Q: What is the target?

A: It is a DUF1844 domain-containing protein from an unclassified Acidobacteriota bacterium, possibly just one domain of it.

Q: These are the sequences.

Target: MSLLTSAMFQMGLAARPGEPPPPPDLVAAQETIDLLLVLQEKTKGNLTKEEEEILNGGLYELRMAFVELNRRMGRPVR

Starting binder, an 87-residue minibinder: SPEEELLIRLEIGTRIFVRFGRAEIERAARGTASLPEIESLIQQLRFHADALQEQAPDDPEVREIIAEIDEVLAGLEAARAEERRKQ

Predicted structure:
């Protein structure tokens, strides 16, 4: 699931070996999360149990992290 | 402050990777683990533990988080060894 990994990097929550985490890009992260939500809907009923657990669990965690980052880092969503 | 923002991201990222790690340990127990996923989780958890130690080594809450990371790492390392044995 490279899109899950991309969102983690875009939120500054993952790092490549030997590098600091990239600065957060919450606009890009929002776009990646939106794409994952579309993918989740379009693949409904067509995933194995293991694939569903990974996608649904990963997407839940990304959405919770996105909200928490916006709140704790004080940037207006509106 | 940049230091506070990094610590927040490390805490959030750690929570996610701990949960992903525990889920992968469970998948390993039922024979559905992925060696590439195990390797990726070990790398990320080691990074987060090292970064937390560097940023706030004397914070008791950080020490508890690092201990939880170490517990999950031990489980992932055991799962990695077992998956390598199958190949």
């Amino acid at each position: 699931m490279s899109l899950l990994t991309s969102a983690m990097f875009q939120m500054g929550l993952a790092a490549r070996p030997g590098e600091p985490p990239p600065p957060p890009d919450l606009v890009a992260a929002q776009e990646t999360i939106d794409l994952l939500l579309v993918l989740q809907e379009k693949t409904k009923g067509n995933l194995t149990k293991e694939e569903e657990e990974i996608l649904n669990g990963g997407l839940y965690e990304l959405r919770m992290a996105f909200v928490e980052l916006n709140r704790r880092m004080g940037r207006p969503v509106r | 402050s940049p230091e506070e923002e990094l610590l927040i991201r490390l805490e959030i990222g750690t929570r996610i990777f701990v949960r992903f790690g525990r889920a992968e340990i469970e998948r390993a127990a039922r024979g559905t683990a992925s060696l590439p996923e195990i390797e990726s989780l070990i790398q990320q958890l080691r990074f987060h533990a090292d970064a937390l130690q560097e940023q706030a080594p004397d914070d008791p809450e950080v020490r508890e988080i690092i201990a939880e990371i170490d517990e999950v790492l031990a489980g992932l390392e055991a799962a990695r060894a077992e998956e390598r044995r199958k190949q």

Where is the site?

A: It spans target helices bearing Met8 and the stretch from Glu50 to Met73, plus a loop from Gly12 to Pro24. The binder faces it with its first two helices. All structures and outcomes here are computed, with nothing measured in a lab.

Q: Each trial mutates the binder and is compared with the parent, the best design so far. First comes Arg9Lys+Arg30Phe. Arg9 hydrogen-bonds to the target's Gly12 backbone and rests against Leu13, Pro24, Leu69 and Met73; Arg30 forms a salt bridge with target Glu50. Is binding better or worse?

A: Far worse, by prediction, with no reliable placement on the target. Lysine may lack arginine's reach and phenylalanine cannot form a salt bridge, but their effects are inseparable here.

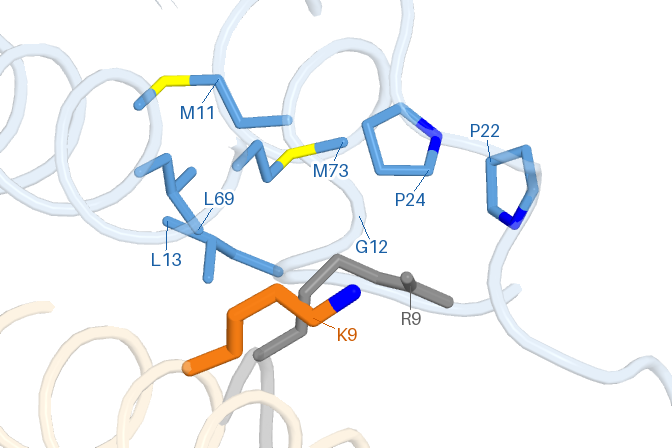
Arg9Lys near target Gly12 and Leu13, with the old side chain gray, the new orange and target residues blue. Each close-up shows one of several predicted models, with close polar atoms joined by dashes; only those that persist from model to model count as bonds in the text.

Q: In Phe17Leu+Arg19Asp, both on helix 1, Phe17 lies against target Met8 and Ala14, and Arg19 pairs with target Glu61. Does the binder become less sticky?

A: Yes, much less in the model, which finds no dependable pose. Aspartate could repel Glu61, and leucine may leave a gap.

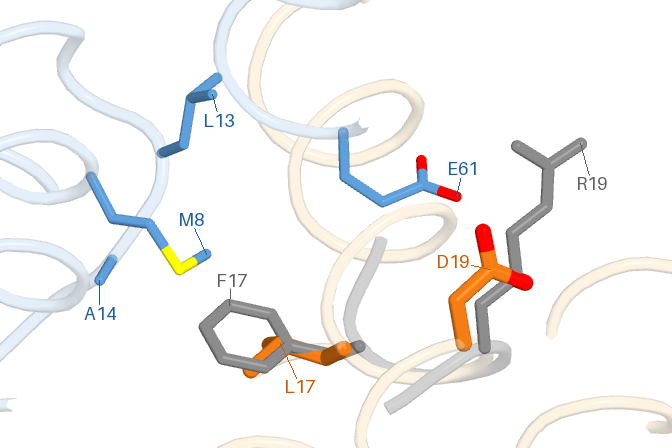
Phe17Leu+Arg19Asp with target Met8, Ala14 and Glu61.

Q: Take Glu5Leu+Ile12Val+Gln43Lys. Glu5 touches target Met73, Ile12 sits among target Leu13, Ala65, Glu68 and Leu69, and Gln43, on helix 2, meets target Pro17. Would this impair recognition?

A: Yes, the predicted loss is large and the pose uncertain. Valine may underfill that mostly nonpolar patch, though either other mutation could contribute.

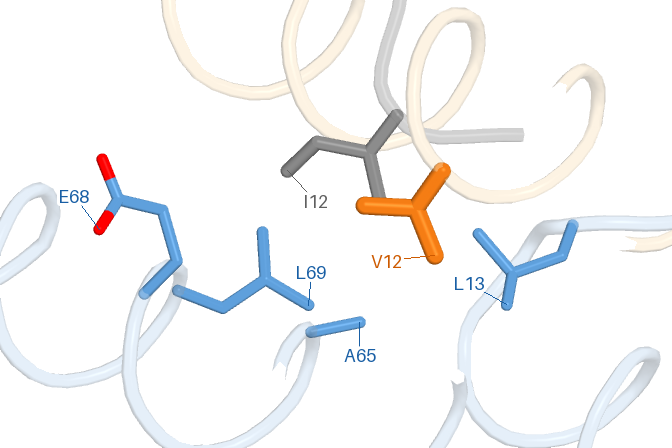
Ile12Val among target Leu13, Ala65, Glu68 and Leu69.

Q: Glu5Leu+Arg15Glu replaces the contact with target Met73 and an arginine paired with target Glu68. Does it beat the parent?

A: No, predicted binding drops sharply. Leu5 only grazes the target, Glu15 lands near target Glu61, and the binder's Ile8 and Arg9 lose some packing. Swapping attraction for repulsion is a plausible cause.

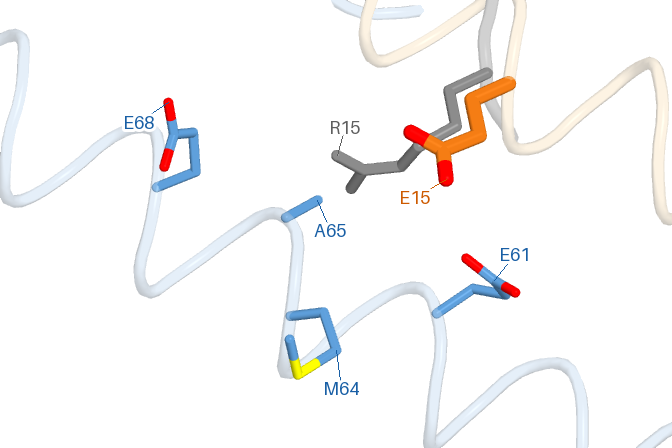
Arg15Glu beside target Glu61 and Glu68.

Q: What about Glu5Gln+Arg30Lys+Phe47Met? Glu5 meets target Met73, Arg30 pairs with target Glu50, and Phe47, on helix 2, covers target Ala15 and Pro21. Is stickiness reduced?

A: Yes, plainly so in the prediction. Gln5 keeps its contact and Met47 shifts toward target Arg16 and Pro17. Lys30 holds nothing steadily, hinting that positive charge alone is insufficient there.

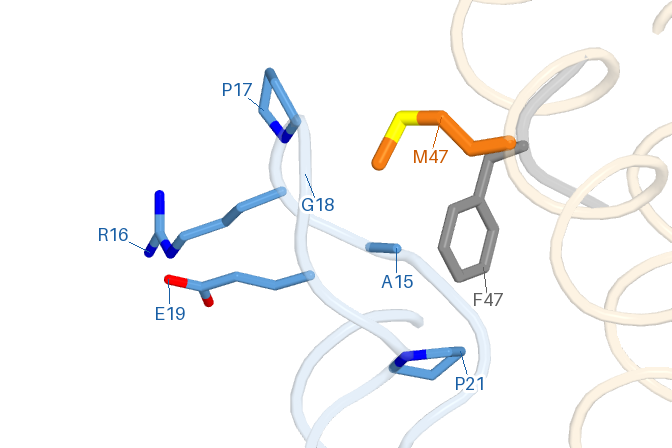
Phe47Met beside target Ala15, Arg16, Pro17 and Pro21.

Q: Arg9Leu alone replaces the residue bonded to target Gly12 and nestled among its neighbours. Would recognition suffer?

A: Severely, the model predicts, and no convincing complex forms. This single mutation shows that Arg9 matters, probably because it combines long nonpolar reach with a hydrogen-bonding tip that leucine lacks.

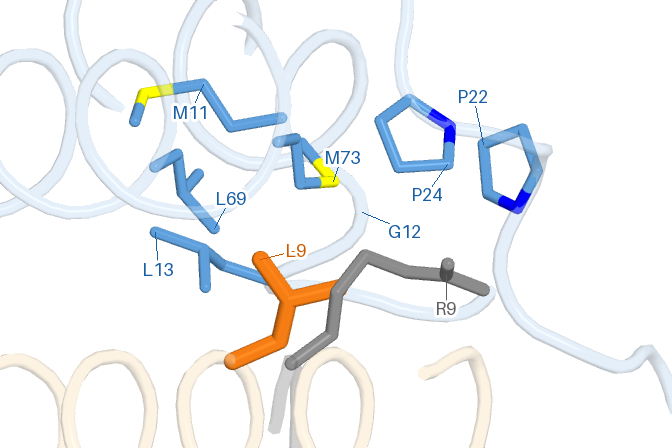
Arg9Leu with target Gly12, Leu13, Pro24, Leu69 and Met73.

Q: Next is Arg15Ser+Arg27Pro+Phe47Leu. Arg15 pairs with target Glu68, Arg27 brushes target Ile54, and Phe47 covers target Ala15 and Pro21. Better or worse?

A: Predicted binding is far worse. Ser15 and Pro27 make no lasting contact, Leu47 touches target Ala15 and Pro17, and the binder's Arg30 loses its salt bridge. Proline may distort helix 1, compounding the loss of Arg15.

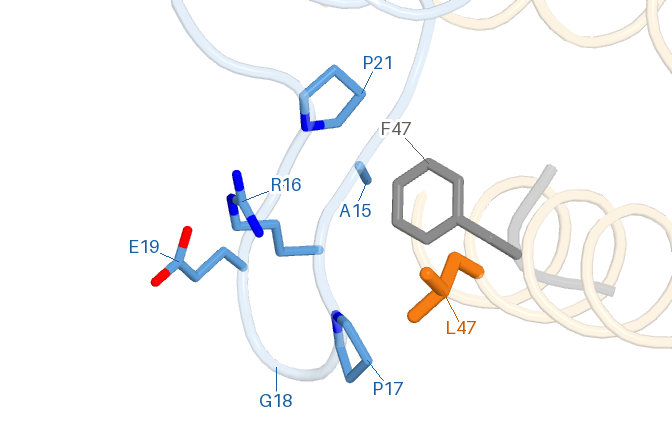
Phe47Leu near target Ala15, Pro17 and Pro21.

Q: In Arg27Gln+Gln43Asn+Gln44Arg, Arg27 skims target Ile54, Gln43 touches target Pro17, and Gln44 rests on target Ala14 while hydrogen-bonding to the Ala15 backbone. Does it stick less?

A: Much less, by prediction, with no trustworthy pose. Arginine may be too bulky to keep Gln44's bond, but no mutation is isolated.

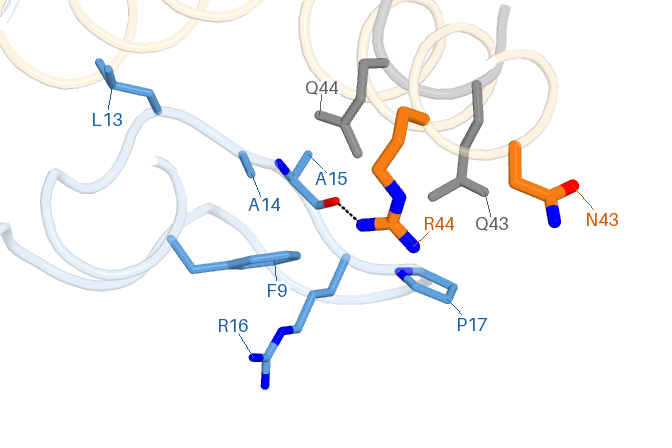
Gln43Asn+Gln44Arg beside target Ala14, Ala15 and Pro17.

Q: Leu6Phe+Glu11Tyr changes two helix 1 residues: Leu6 grazes target Pro21, and Glu11 forms a salt bridge with target Arg72. Is recognition impaired?

A: Greatly, in the model, which cannot settle on a pose. Tyrosine forfeits the charge pair, and phenylalanine might crowd the loop.

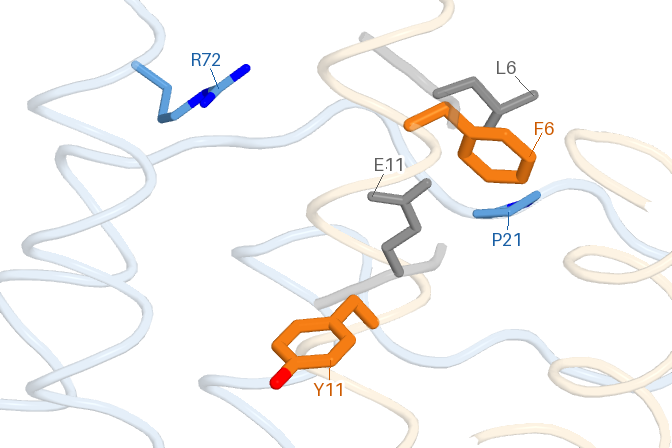
Leu6Phe+Glu11Tyr with target Pro21 and Arg72.

Q: Arg9Lys+Arg19Gln+Arg27Met replaces the arginines meeting target Gly12, Glu61 and Ile54, respectively. Does binding improve or drop?

A: It is predicted to drop steeply, leaving the placement unresolved. Both variants with Lys9 fare badly, consistent with a need for arginine, though both carry other mutations.

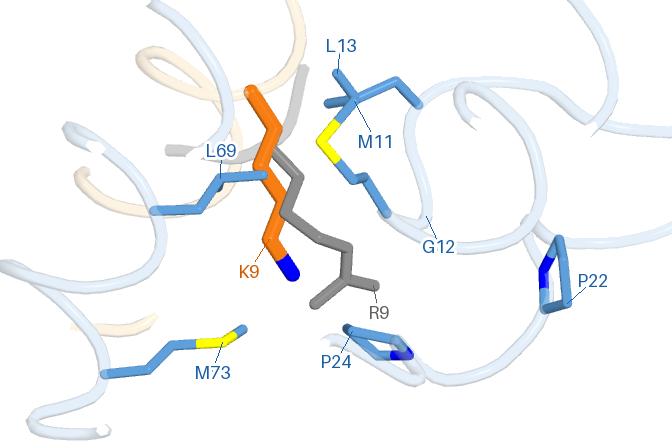
Arg9Lys amid target Gly12, Leu13, Leu69 and Met73.

Q: Ser40His+Phe47Ile lies on helix 2. Ser40 has no stable contact, while Phe47 covers target Ala15 and Pro21. Does the binder lose stickiness?

A: No, it is predicted to become stickier, and this is the new parent. His40 just reaches target Thr5, Ile47 touches target Ala15 and Pro17, and the binder's Leu6 settles against target Pro21. Those last two shifts also appear in weaker variants, so the contacts don't explain the gain.

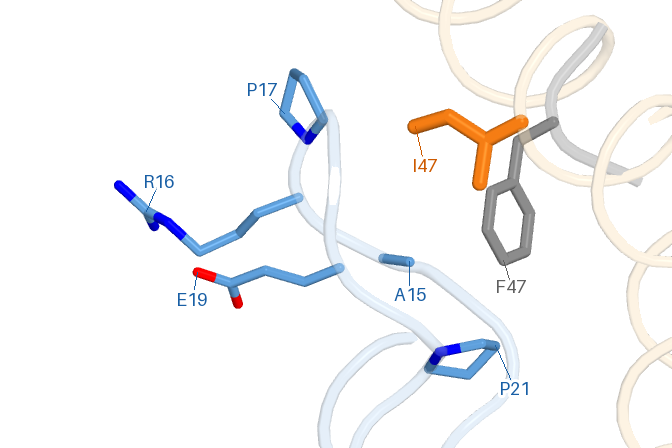
Phe47Ile beside target Ala15, Pro17 and Pro21.

Q: Ile16Val shortens a helix 1 residue lying against target Met8 and Glu61. Would that hurt recognition?

A: No, predicted recognition improves, and the mutation is carried forward. Val16 keeps Met8 but releases Glu61, which gains a salt bridge with the binder's Arg15 and packing from Arg19. The smaller side chain probably makes room for those arginines.

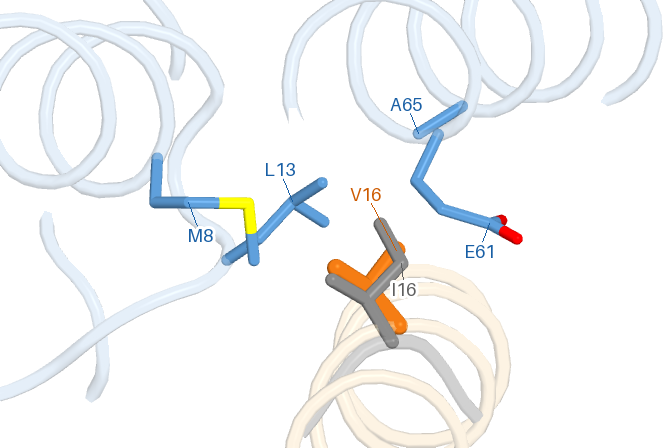
Ile16Val near target Met8 and Glu61.

Q: In Phe20Tyr+Gln43Glu, Phe20 on helix 1 lies over target Gly58 and Glu61, and Gln43 touches target Pro17. Better or worse?

A: Neither; predicted binding is about the same, so the parent stays. Both positions keep their packing, and Tyr20 adds a hydrogen bond to the target's Gly58 backbone. That bond may merely repay the hydroxyl's lost contact with water.

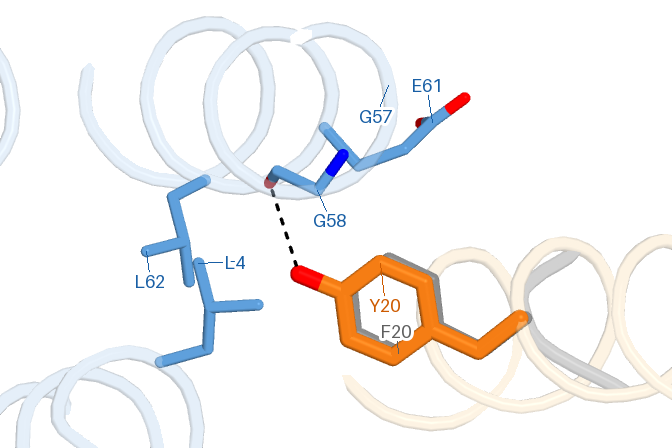
Phe20Tyr with target Gly58 and Glu61.

Q: Ile12Glu changes the residue surrounded by target Leu13, Ala65, Glu68 and Leu69. Is the binder less sticky?

A: Yes, plainly less in the model. Glu12 forms a salt bridge with target Arg72, but sits near the like-charged Glu68 and abandons Leu13 and Ala65. The binder's Arg9 also loses packing. A new charge pair apparently cannot replace a snug nonpolar fit.

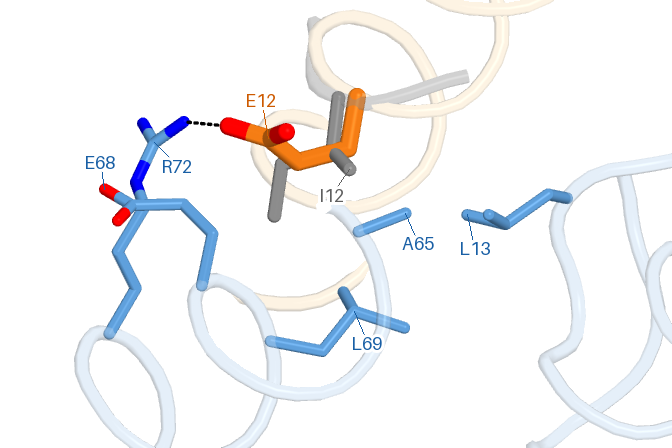
Ile12Glu with target Leu13, Ala65, Glu68, Leu69 and Arg72.

Q: Ile12Arg+Gly13Phe alters that same isoleucine and the neighbouring glycine, which lightly touches target Met8 and Leu13. Would it impair recognition?

A: Yes, the predicted loss is large, with no credible pose. Arginine brings charge into a mostly nonpolar patch, and a ring may not fit where glycine sits.

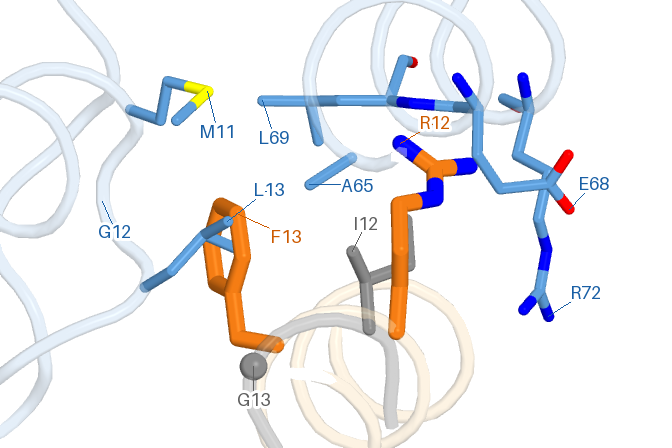
Ile12Arg+Gly13Phe laid onto the parent's pose, near target Gly12, Leu13 and Leu69.

Q: Consider Arg27Ser+Arg30Ala, late in helix 1. In this parent, Arg27 rests on target Ile54 and Arg30 bridges target Glu50 and Glu53. Is binding stronger or weaker?

A: Far weaker, by prediction. Ser27 only skims Glu50 and Ala30 loses hold, suggesting that this acidic end of the site needs long, positive side chains.

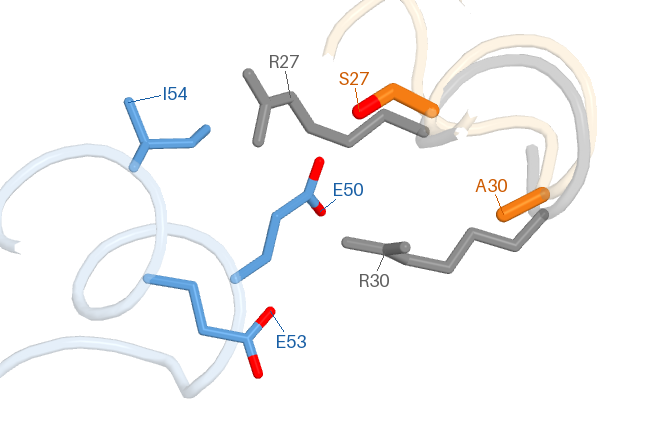
Arg27Ser+Arg30Ala with target Glu50, Glu53 and Ile54.

Q: In Thr32Val+Glu37Ala+Ile47Phe, the loop residue Thr32 touches and hydrogen-bonds to target Glu50, Glu37 on helix 2 has no steady partner, and Ile47 meets target Ala15 and Pro17. Does stickiness fall?

A: No, it is predicted to rise, so all three are kept. Val32 still touches Glu50 without the bond, Ala37 has no partner either, and Phe47 regains target Pro21. That packing may help, as may removing a negative charge near an acidic target, but neither is isolated.

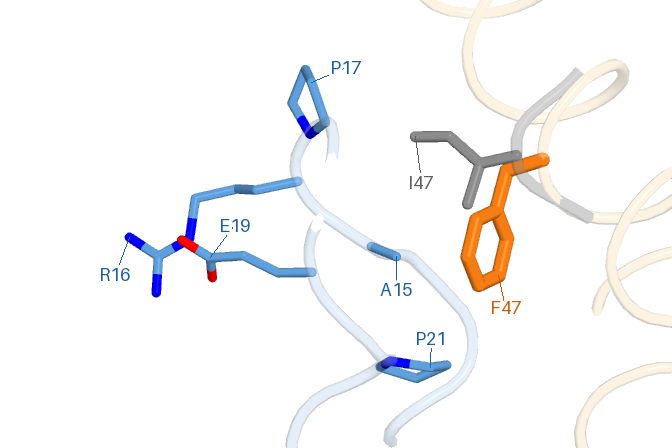
Ile47Phe beside target Ala15, Pro17 and Pro21.

Q: Which design is best overall?

A: That last one, predicted to bind far better than the start, with a confidently modelled interface. Its net changes are Ile16Val+Thr32Val+Glu37Ala+Ser40His.

Final binder: SPEEELLIRLEIGTRVFVRFGRAEIERAARGVASLPAIEHLIQQLRFHADALQEQAPDDPEVREIIAEIDEVLAGLEAARAEERRKQ

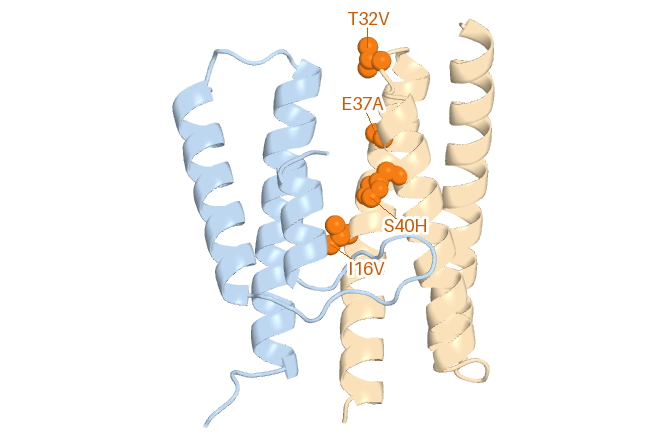
The final complex, target pale blue and binder pale orange, with side chains differing from the start as orange spheres.

Q: What does this target want from a binder?

A: The predictions favor Arg9 reaching the target's Gly12 backbone, nonpolar Ile12 against target Leu13 and Leu69, and compact Val16 on target Met8. Single mutations support those three choices.

Less directly, they favor matched charges: binder Arg15 and Arg19 at target Glu61, Arg30 at target Glu50 and Glu53, and Glu11 at target Arg72. The binder's Phe17 and Phe20 supply aromatic packing, while Gln44 and His48 hydrogen-bond to the target loop's backbone. Position 47 accepts phenylalanine or isoleucine.

The predictions argue against replacing Arg9, putting charge at position 12, placing acids near target Glu61, and shortening Arg27 and Arg30 together. Bulk at position 13 and proline within helix 1 also look risky, though both appear only alongside other mutations.